# Minibinder design against a SUF system NifU family protein

The target was a SUF system NifU family Fe-S cluster assembly protein from Bacteria candidate phyla.

Target sequence: MSIYQEIILDHFQQPRNAGNIKNPTKTTTVNNSLCGDKIKMDICIKGDKIIDIKFFGKGCVISQASASLLTEHAKGKTKQELKKMTKTDIINLLKIDLGPNRIKCALLPLEALHKLLIE

Starting binder sequence: GPSVLEAARELAAAIEEGGLTFITDGQIEFVLEAAEDIDEGKPGLEFLKEQLFVTADNILEDAEEFSDDRAGIEEVRRIIERAKRAARAQ

Predicted structure:
Amino acid sequence: MSIYQEIILDHFQQPRNAGNIKNPTKTTTVNNSLCGDKIKMDICIKGDKIIDIKFFGKGCVISQASASLLTEHAKGKTKQELKKMTKTDIINLLKIDLGPNRIKCALLPLEALHKLLIE
Amino acid sequence: GPSVLEAARELAAAIEEGGLTFITDGQIEFVLEAAEDIDEGKPGLEFLKEQLFVTADNILEDAEEFSDDRAGIEEVRRIIERAKRAARAQ
């Protein structure tokens, strides 16, 4: 097993930023109706920055690990920085090869984050 | 031949017996629900089949990615193929 696979399993088993924010600035839920993956994401925004972010999810190891990695990356970043994130950025956080269906799992948390940043 | 739900239950058992802890309860529940709905003749059969196939394929891919147990992976593969065959016969 590669170090990257071990990192993914670690973020799955010990998710960073798991939970709910009591009085979030914004909250959303996204799902994949084909595989049943679901991500709820809460953020707190102060000025242009994400000062807190949490998620609660149900689904595959890839979607859960992606949410953990993404929320760890996003804390402290500006809305503009996060709006620019793409599929390539998510692939770079995970560092393993993914087929088309697993890419959908990996992108679900980014979909949630982008929904939260829409005004 | 065996029902889709029977094959899905065999899959769940093989995952547990193989110690594939990275396959989540949510994935297993989703496969079991889709399989049961197919066997019961619930509306939207083609969508239910797609849910089963996509989720089962994701399970196999996670097993291939995160397990070193080649025999366990092959058992999971065989059960998934049986479940798909049963669903196609609906």
């Amino acid at each position: 097993m590669s170090i990257y696979q071990e990192i993914i399993l670690d973020h799955f088993q010990q998710p960073r930023n798991a939970g709910n924010i009591k009085n979030p600035t914004k909250t959303t839920t996204v799902n994949n109706s084909l595989c049943g993956d679901k991500i709820k994401m809460d953020i707190c925004i102060k000025g242009d920055k994400i000062i807190d972010i949490k998620f609660f999810g149900k689904g595959c190891v890839i979607s859960q690990a992606s949410a953990s990695l993404l929320t760890e990356h996003a804390k402290g970043k500006t809305k503009q920085e996060l709006k620019k994130m793409t599929k390539t950025d998510i692939i770079n956080l995970l560092k393993i090869d993914l087929g088309p269906n697993r890419i959908k799992c990996a992108l679900l948390p980014l979909e949630a984050l982008h929904k939260l940043l829409i005004e | 031949g065996p029902s889709v739900l029977e094959a899905a239950r065999e899959l769940a058992a093989a995952i547990e017996e193989g110690g594939l802890t990275f396959i989540t309860d949510g994935q297993i529940e989703f496969v079991l629900e889709a399989a049961e709905d197919i066997d019961e003749g619930k509306p939207g059969l083609e969508f239910l089949k797609e849910q089963l196939f996509v989720t089962a394929d994701n399970i196999l891919e996670d097993a291939e990615e995160f397990s070193d147990d080649r025999a366990g992976i092959e058992e999971v593969r065989r059960i998934i193929e049986r479940a798909k065959r049963a669903a196609r016969a609906q």

All structures and binding outcomes described here were computed rather than measured.

## 1. Glu50→Leu

Glu50, in the binder's third helix, rested against target Leu34. When it became leucine, predicted binding worsened sharply.

Leu50 still touched target Leu34, but binder Phe47 lost its contact with target Ser33. Pairing two leucines looked chemically reasonable, and this small change in contacts did not readily explain so large a penalty.

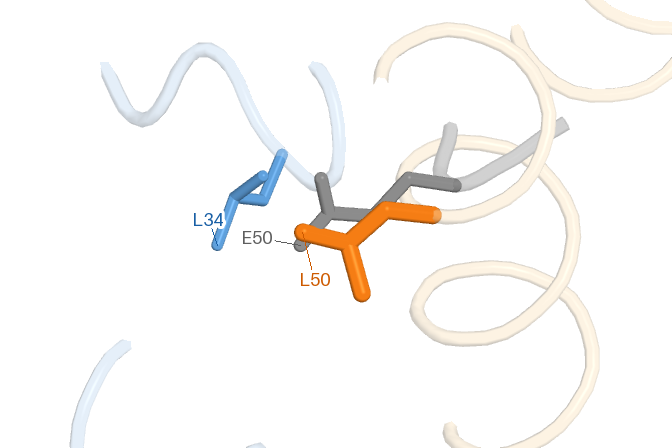
Glu50→Leu beside target Leu34, with the old side chain in gray, the new one in orange and the target in blue. The close-ups each come from a single predicted structure, whose polar contacts are dashed; the text goes by what most predictions agree on, which may be fewer bonds.

## 2. Glu65→Arg

Binder Glu65, in helix 3, touched target Gln5 and Ile96 and hydrogen-bonded to Gln5 through both backbone and side chain. In the Glu65→Arg variant, the modelled association was stronger than in the parent.

Arg65 kept the backbone bond to target Gln5 and gained a hydrogen bond to the backbone of target Asp97. That bond, or the removal of a negative charge near an aspartate, may have helped. This variant became the parent.

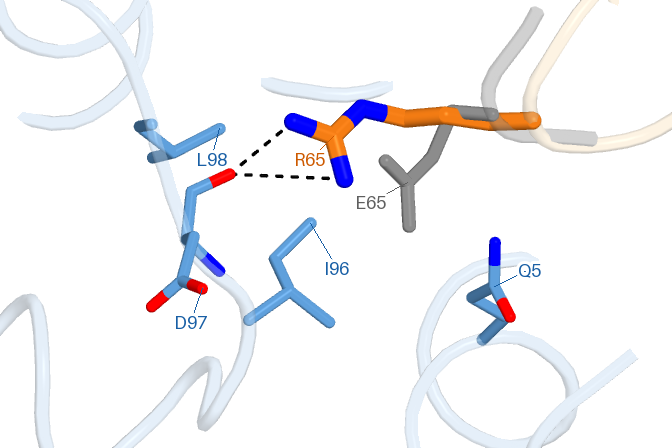
Glu65→Arg with target Gln5, Ile96, Asp97 and Leu98.

## 3. Phe66→Val

Binder Phe66, in helix 3, lay against target Gln5, Ile8, Leu9 and Val61. For the Phe66→Val variant, predicted affinity fell far below the parent's.

The binder could no longer be placed reliably on the target. Valine was probably too short to cover this largely hydrophobic patch.

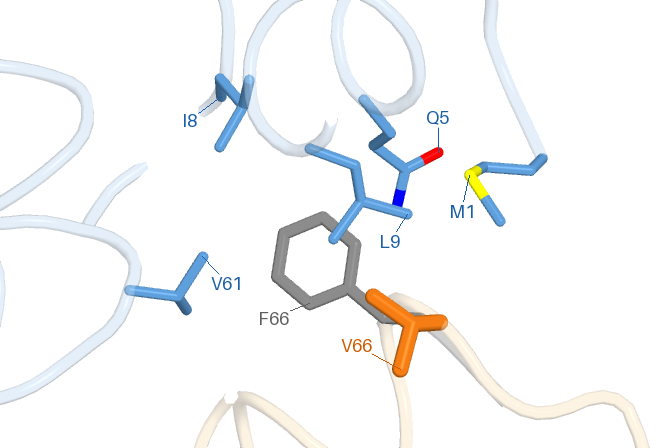
Phe66→Val laid onto the parent's pose, with target Gln5, Ile8, Leu9 and Val61.

## 4. Phe66→Tyr

This mutation added a hydroxyl to the binder ring touching target Gln5, Ile8, Leu9 and Val61. Put simply, Phe66→Tyr was predicted to make the binder stick less tightly.

Tyr66 reached target Met1 but left Ile8. Binder Asp62 also lost contact with target Val61, and binder Arg65 lost its backbone bond to target Gln5. Accommodating the polar hydroxyl probably shifted the ring and its neighbors.

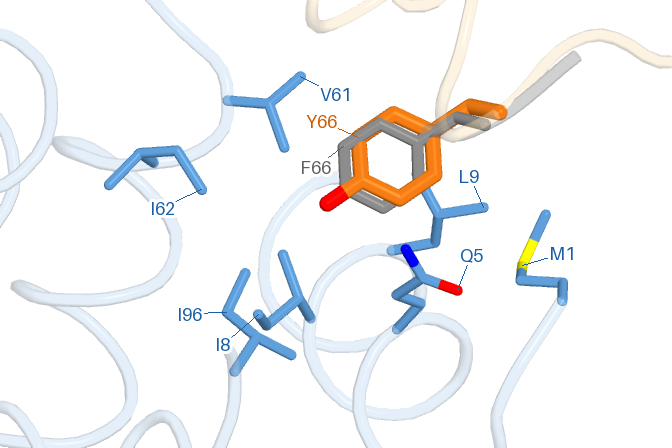
Phe66→Tyr with target Met1, Gln5, Ile8, Leu9 and Val61.

## 5. Val54→Phe

Binder Val54, in helix 3, only grazed target Leu34, Cys35 and Asn101. With Val54→Phe in place, the binder roughly matched the parent in predicted binding.

Phe54 made fuller contact with all three, suggesting that there was room for a ring but little to gain from it. Valine was retained.

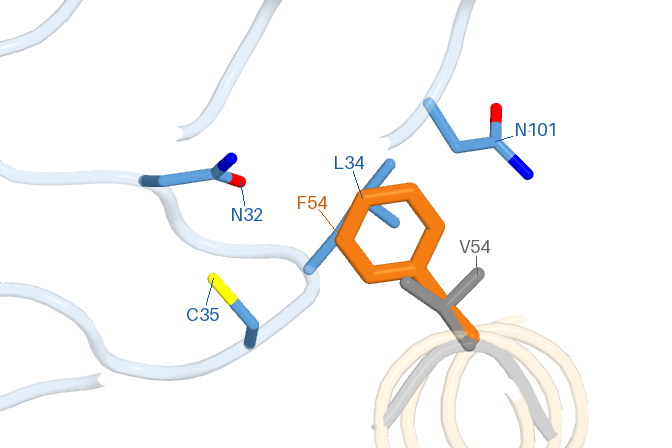
Val54→Phe with target Asn32, Leu34, Cys35 and Asn101.

## 6. Glu61→His

Binder Glu61, in helix 3, lay against target Arg102 and formed a salt bridge with it. The computed outcome of Glu61→His was a greatly destabilized complex.

His61 still touched the arginine and hydrogen-bonded to it. A mostly neutral histidine apparently could not replace the attraction between opposite charges.

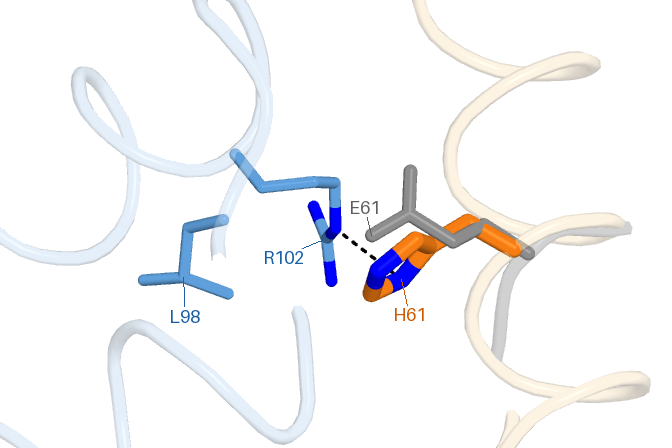
Glu61→His with target Leu98 and Arg102.

## 7. Glu50→Met

Binder Glu50, touching target Leu34, was exchanged for a flexible, nonpolar methionine. Predicted binding worsened.

Met50 kept that contact, and binder Val54 also settled against target Leu34, so the contacts did not explain the decline. Together with the leucine result, it suggested that glutamate's charge or polarity mattered here.

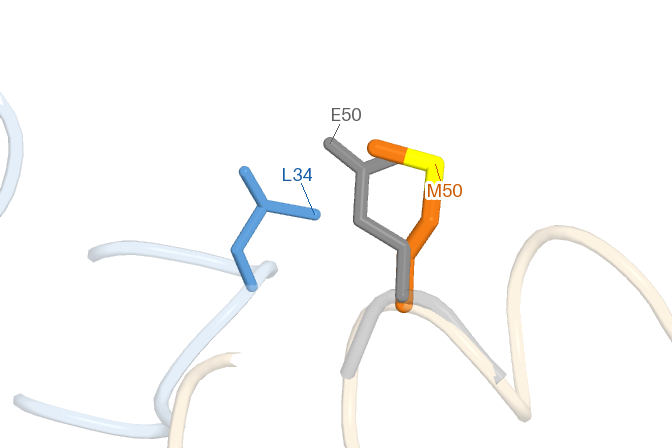
Glu50→Met beside target Leu34.

## 8. Phe66→Glu

An acid replaced the binder ring that covered target Gln5, Ile8, Leu9 and Val61. In the Phe66→Glu variant, the modelled association was far weaker than in the parent.

No dependable bound arrangement emerged. Burying a carboxylate among nonpolar side chains probably carried a high desolvation cost, on top of losing the ring.

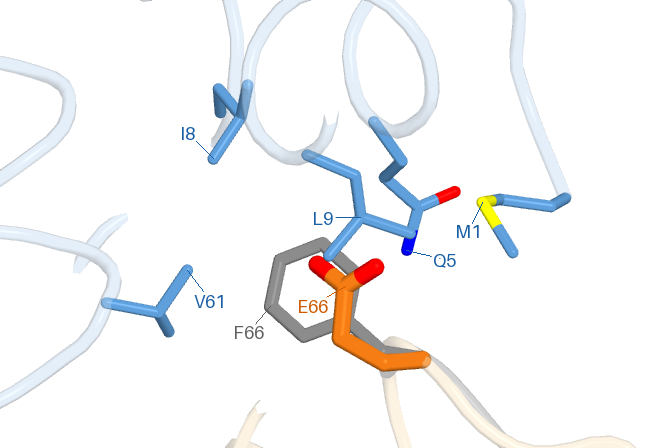
Phe66→Glu laid onto the parent's pose, with target Gln5, Ile8, Leu9 and Val61.

## 9. Gln51→Val

Binder Gln51, in helix 3, hydrogen-bonded to the backbone of target Ser33 and touched target Leu34. For the Gln51→Val variant, predicted affinity fell relative to the parent.

Val51 still met target Leu34, but binder Phe30 no longer did. Valine's side chain cannot form hydrogen bonds, and losing that anchor probably loosened the hold on this target loop.

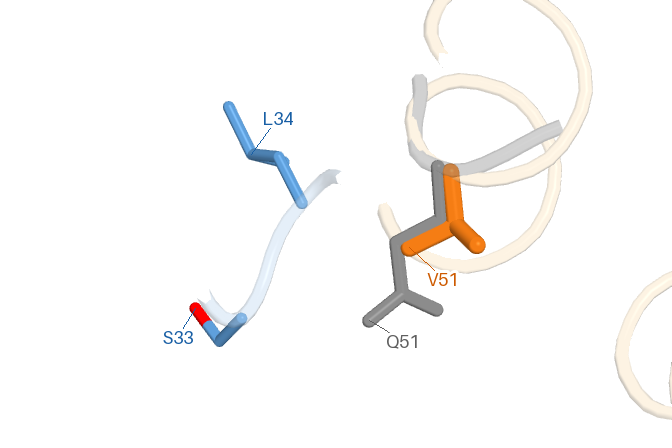
Gln51→Val with target Ser33 and Leu34.

## 10. Phe22→Lys

Phe22, in a binder loop, leaned on target Leu9. In short, Phe22→Lys was predicted to make the binder stick much less tightly.

Lys22 found no lasting target contact, and the binder sat differently. The hydrophobic contact had probably helped to set its orientation.

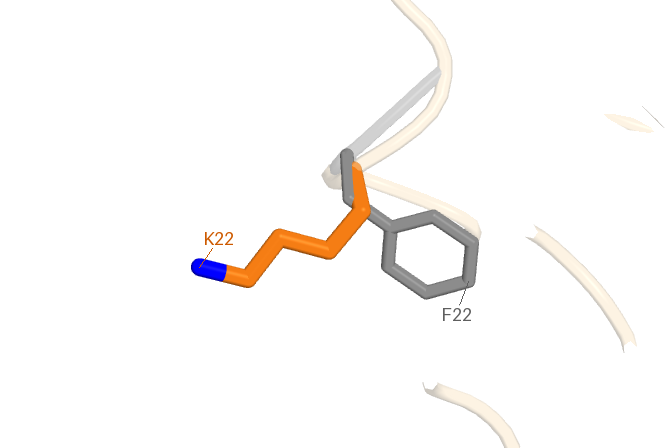
Phe22→Lys with the parent laid onto the new pose and no target residue close enough to draw.

## 11. Asp62→Met

Binder Asp62, in helix 3, touched target Val61 and formed a salt bridge with target Arg102. With Asp62→Met in place, the binder greatly underperformed the parent in predicted binding.

Its position on the target became uncertain. Methionine could offer nonpolar contact but no charge, so the missing salt bridge was the likely cause.

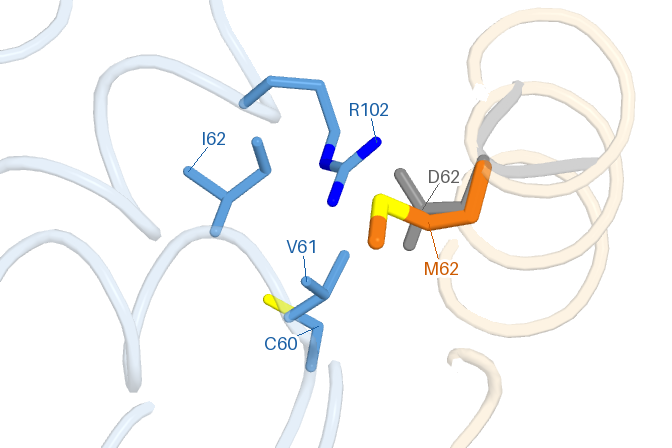
Asp62→Met laid onto the parent's pose, with target Cys60, Val61, Ile62 and Arg102.

## 12. Gln51→Leu

Leucine replaced binder Gln51, which touched target Leu34 and hydrogen-bonded to the backbone of target Ser33. The computed outcome was a less stable complex.

The binder adopted another pose, with Leu51 against target Val61, Ile62 and Arg102. Since leucine is close to glutamine in size, this again pointed to the lost hydrogen bond.

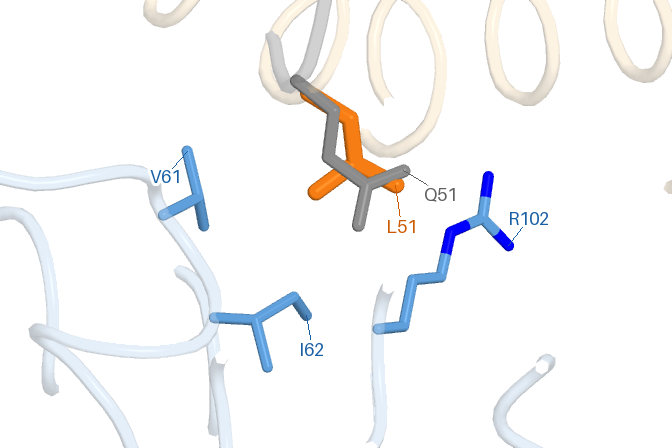
Gln51→Leu with the parent laid onto the new pose, beside target Val61, Ile62 and Arg102.

## 13. Gly26→Asp

Binder Gly26, in helix 2, only brushed target Lys58. When it became aspartate, predicted binding improved.

Asp26 lay against target Lys58 and hydrogen-bonded to the backbone of target Gly59. These contacts probably accounted for the gain, perhaps aided by charge attraction to the lysine, although no salt bridge appeared. This variant, also carrying Arg65, became the parent.

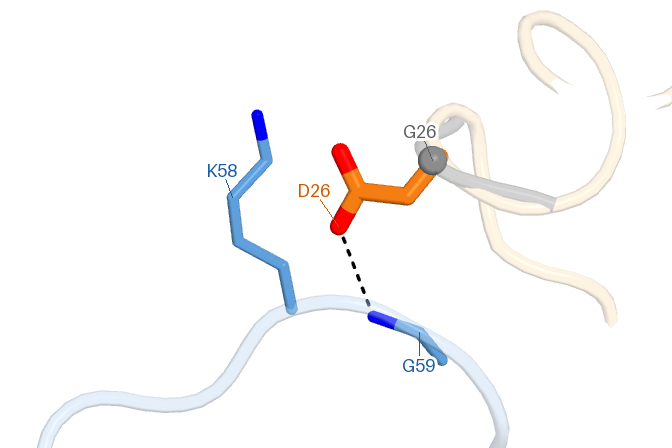
Gly26→Asp with target Lys58 and Gly59.

## 14. Glu61→Arg

This mutation reversed the charge of binder Glu61, a salt-bridge partner of target Arg102. In the Glu61→Arg variant, the modelled association was much weaker than in the parent.

No reliable placement was found. Repulsion between the arginines was a likely factor, and as with histidine, the complementary negative charge was gone.

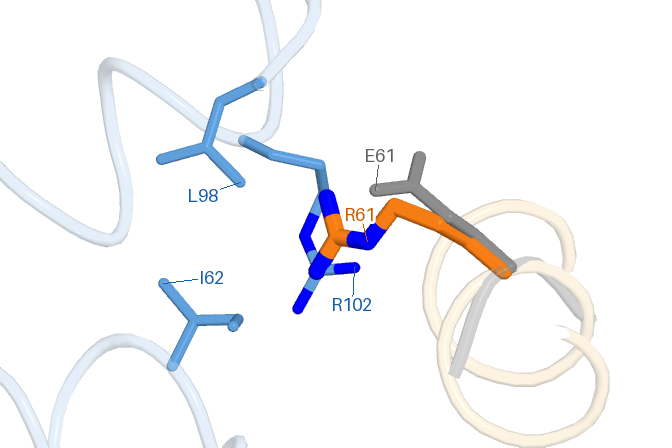
Glu61→Arg laid onto the parent's pose, with target Ile62, Leu98 and Arg102.

## 15. Asp68→Glu

Asp68, in a binder loop, had no consistent contact with the target. For the Asp68→Glu variant, predicted affinity stayed about level with the parent's.

The longer Glu68 hydrogen-bonded to the backbone of target Met1. A bond to a potentially mobile chain end may have been worth little. Aspartate was retained.

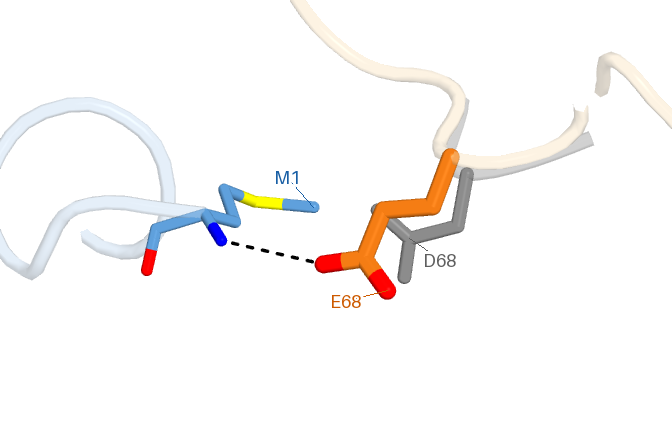
Asp68→Glu beside target Met1.

## 16. Arg65→Leu

In this parent, binder Arg65 touched target Gln5 and Ile96, bonded to Gln5 through its own backbone, and hydrogen-bonded to the backbone of target Asp97. Put simply, Arg65→Leu was predicted to leave the binder sticking about as before.

Leu65 kept only the backbone bond to target Gln5. This suggested that arginine's earlier advantage owed more to removing glutamate than to adding a hydrogen bond. The parent kept Arg65.

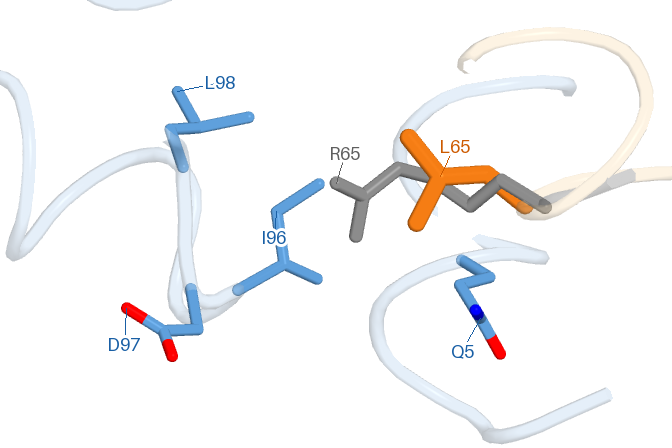
Arg65→Leu with target Gln5, Ile96, Asp97 and Leu98.

## 17. Phe66→Ile

Binder Phe66 contacted target Gln5, Ile8, Leu9, Val61 and Ile62 in this parent. With Phe66→Ile in place, the binder fell far short of the parent in predicted binding.

Ile66 reached only target Leu9. Hydrophobicity alone was apparently insufficient, as the branched side chain lacked the ring's reach and flat face.

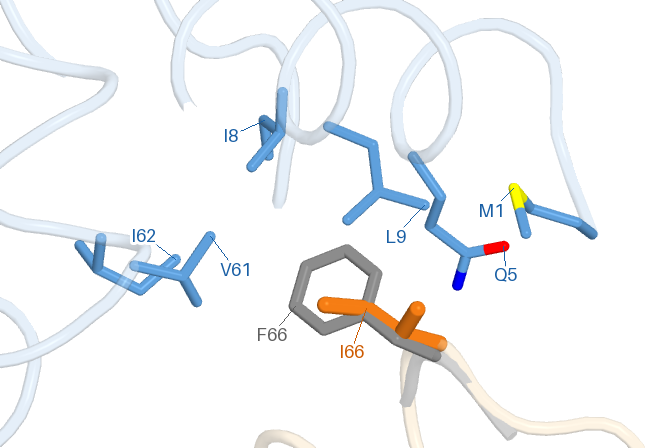
Phe66→Ile with target Gln5, Ile8, Leu9, Val61 and Ile62.

## 18. Asp62→Leu

Leucine replaced binder Asp62, which touched target Val61 and paired with target Arg102. The computed outcome was a severely destabilized complex.

As with methionine, the bound arrangement was uncertain. Leucine roughly resembles aspartate in shape, which strengthened the inference that charge was what mattered.

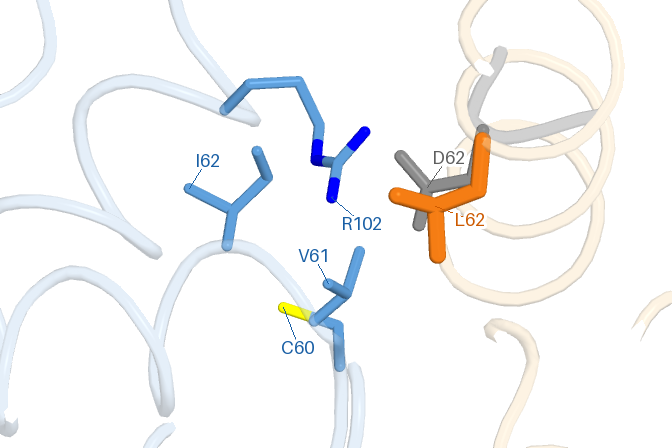
Asp62→Leu laid onto the parent's pose, with target Cys60, Val61, Ile62 and Arg102.

## Final design and what the target wants

The best design carried Gly26→Asp + Glu65→Arg. Its predicted binding was far better than the starting binder's, and its interface was modelled with confidence.

Final binder sequence: GPSVLEAARELAAAIEEGGLTFITDDQIEFVLEAAEDIDEGKPGLEFLKEQLFVTADNILEDAERFSDDRAGIEEVRRIIERAKRAARAQ

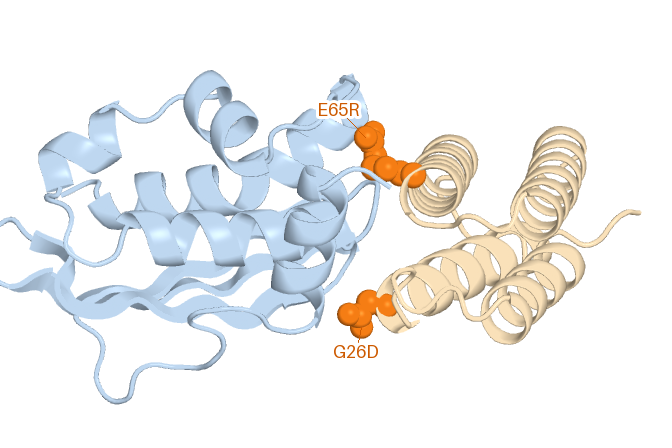
The final complex, with the target in pale blue, the binder in pale orange and the side chains from Gly26→Asp + Glu65→Arg as orange spheres.

The predictions favored phenylalanine at binder positions 22 and 66, against the hydrophobic patch around target Leu9, and acids at binder positions 61 and 62, facing target Arg102. They also favored polar side chains that reached the target backbone: binder Gln51 to target Ser33, and binder Asp26 to target Gly59. Glutamate was preferred at binder position 50, whereas arginine or leucine suited position 65.

Binder Thr24, Gln27, Phe30, Phe47, Thr55 and Asn58 completed the interface, mainly around target Leu34, Gly59 and Arg102, but were never varied.

The predictions argued against smaller or more polar residues at binder position 66, lysine at 22, glutamate at 65, loss of either acid at 61 or 62, and hydrophobic replacements at 50 or 51. Extra contacts from positions 54 and 68 brought no clear predicted gain.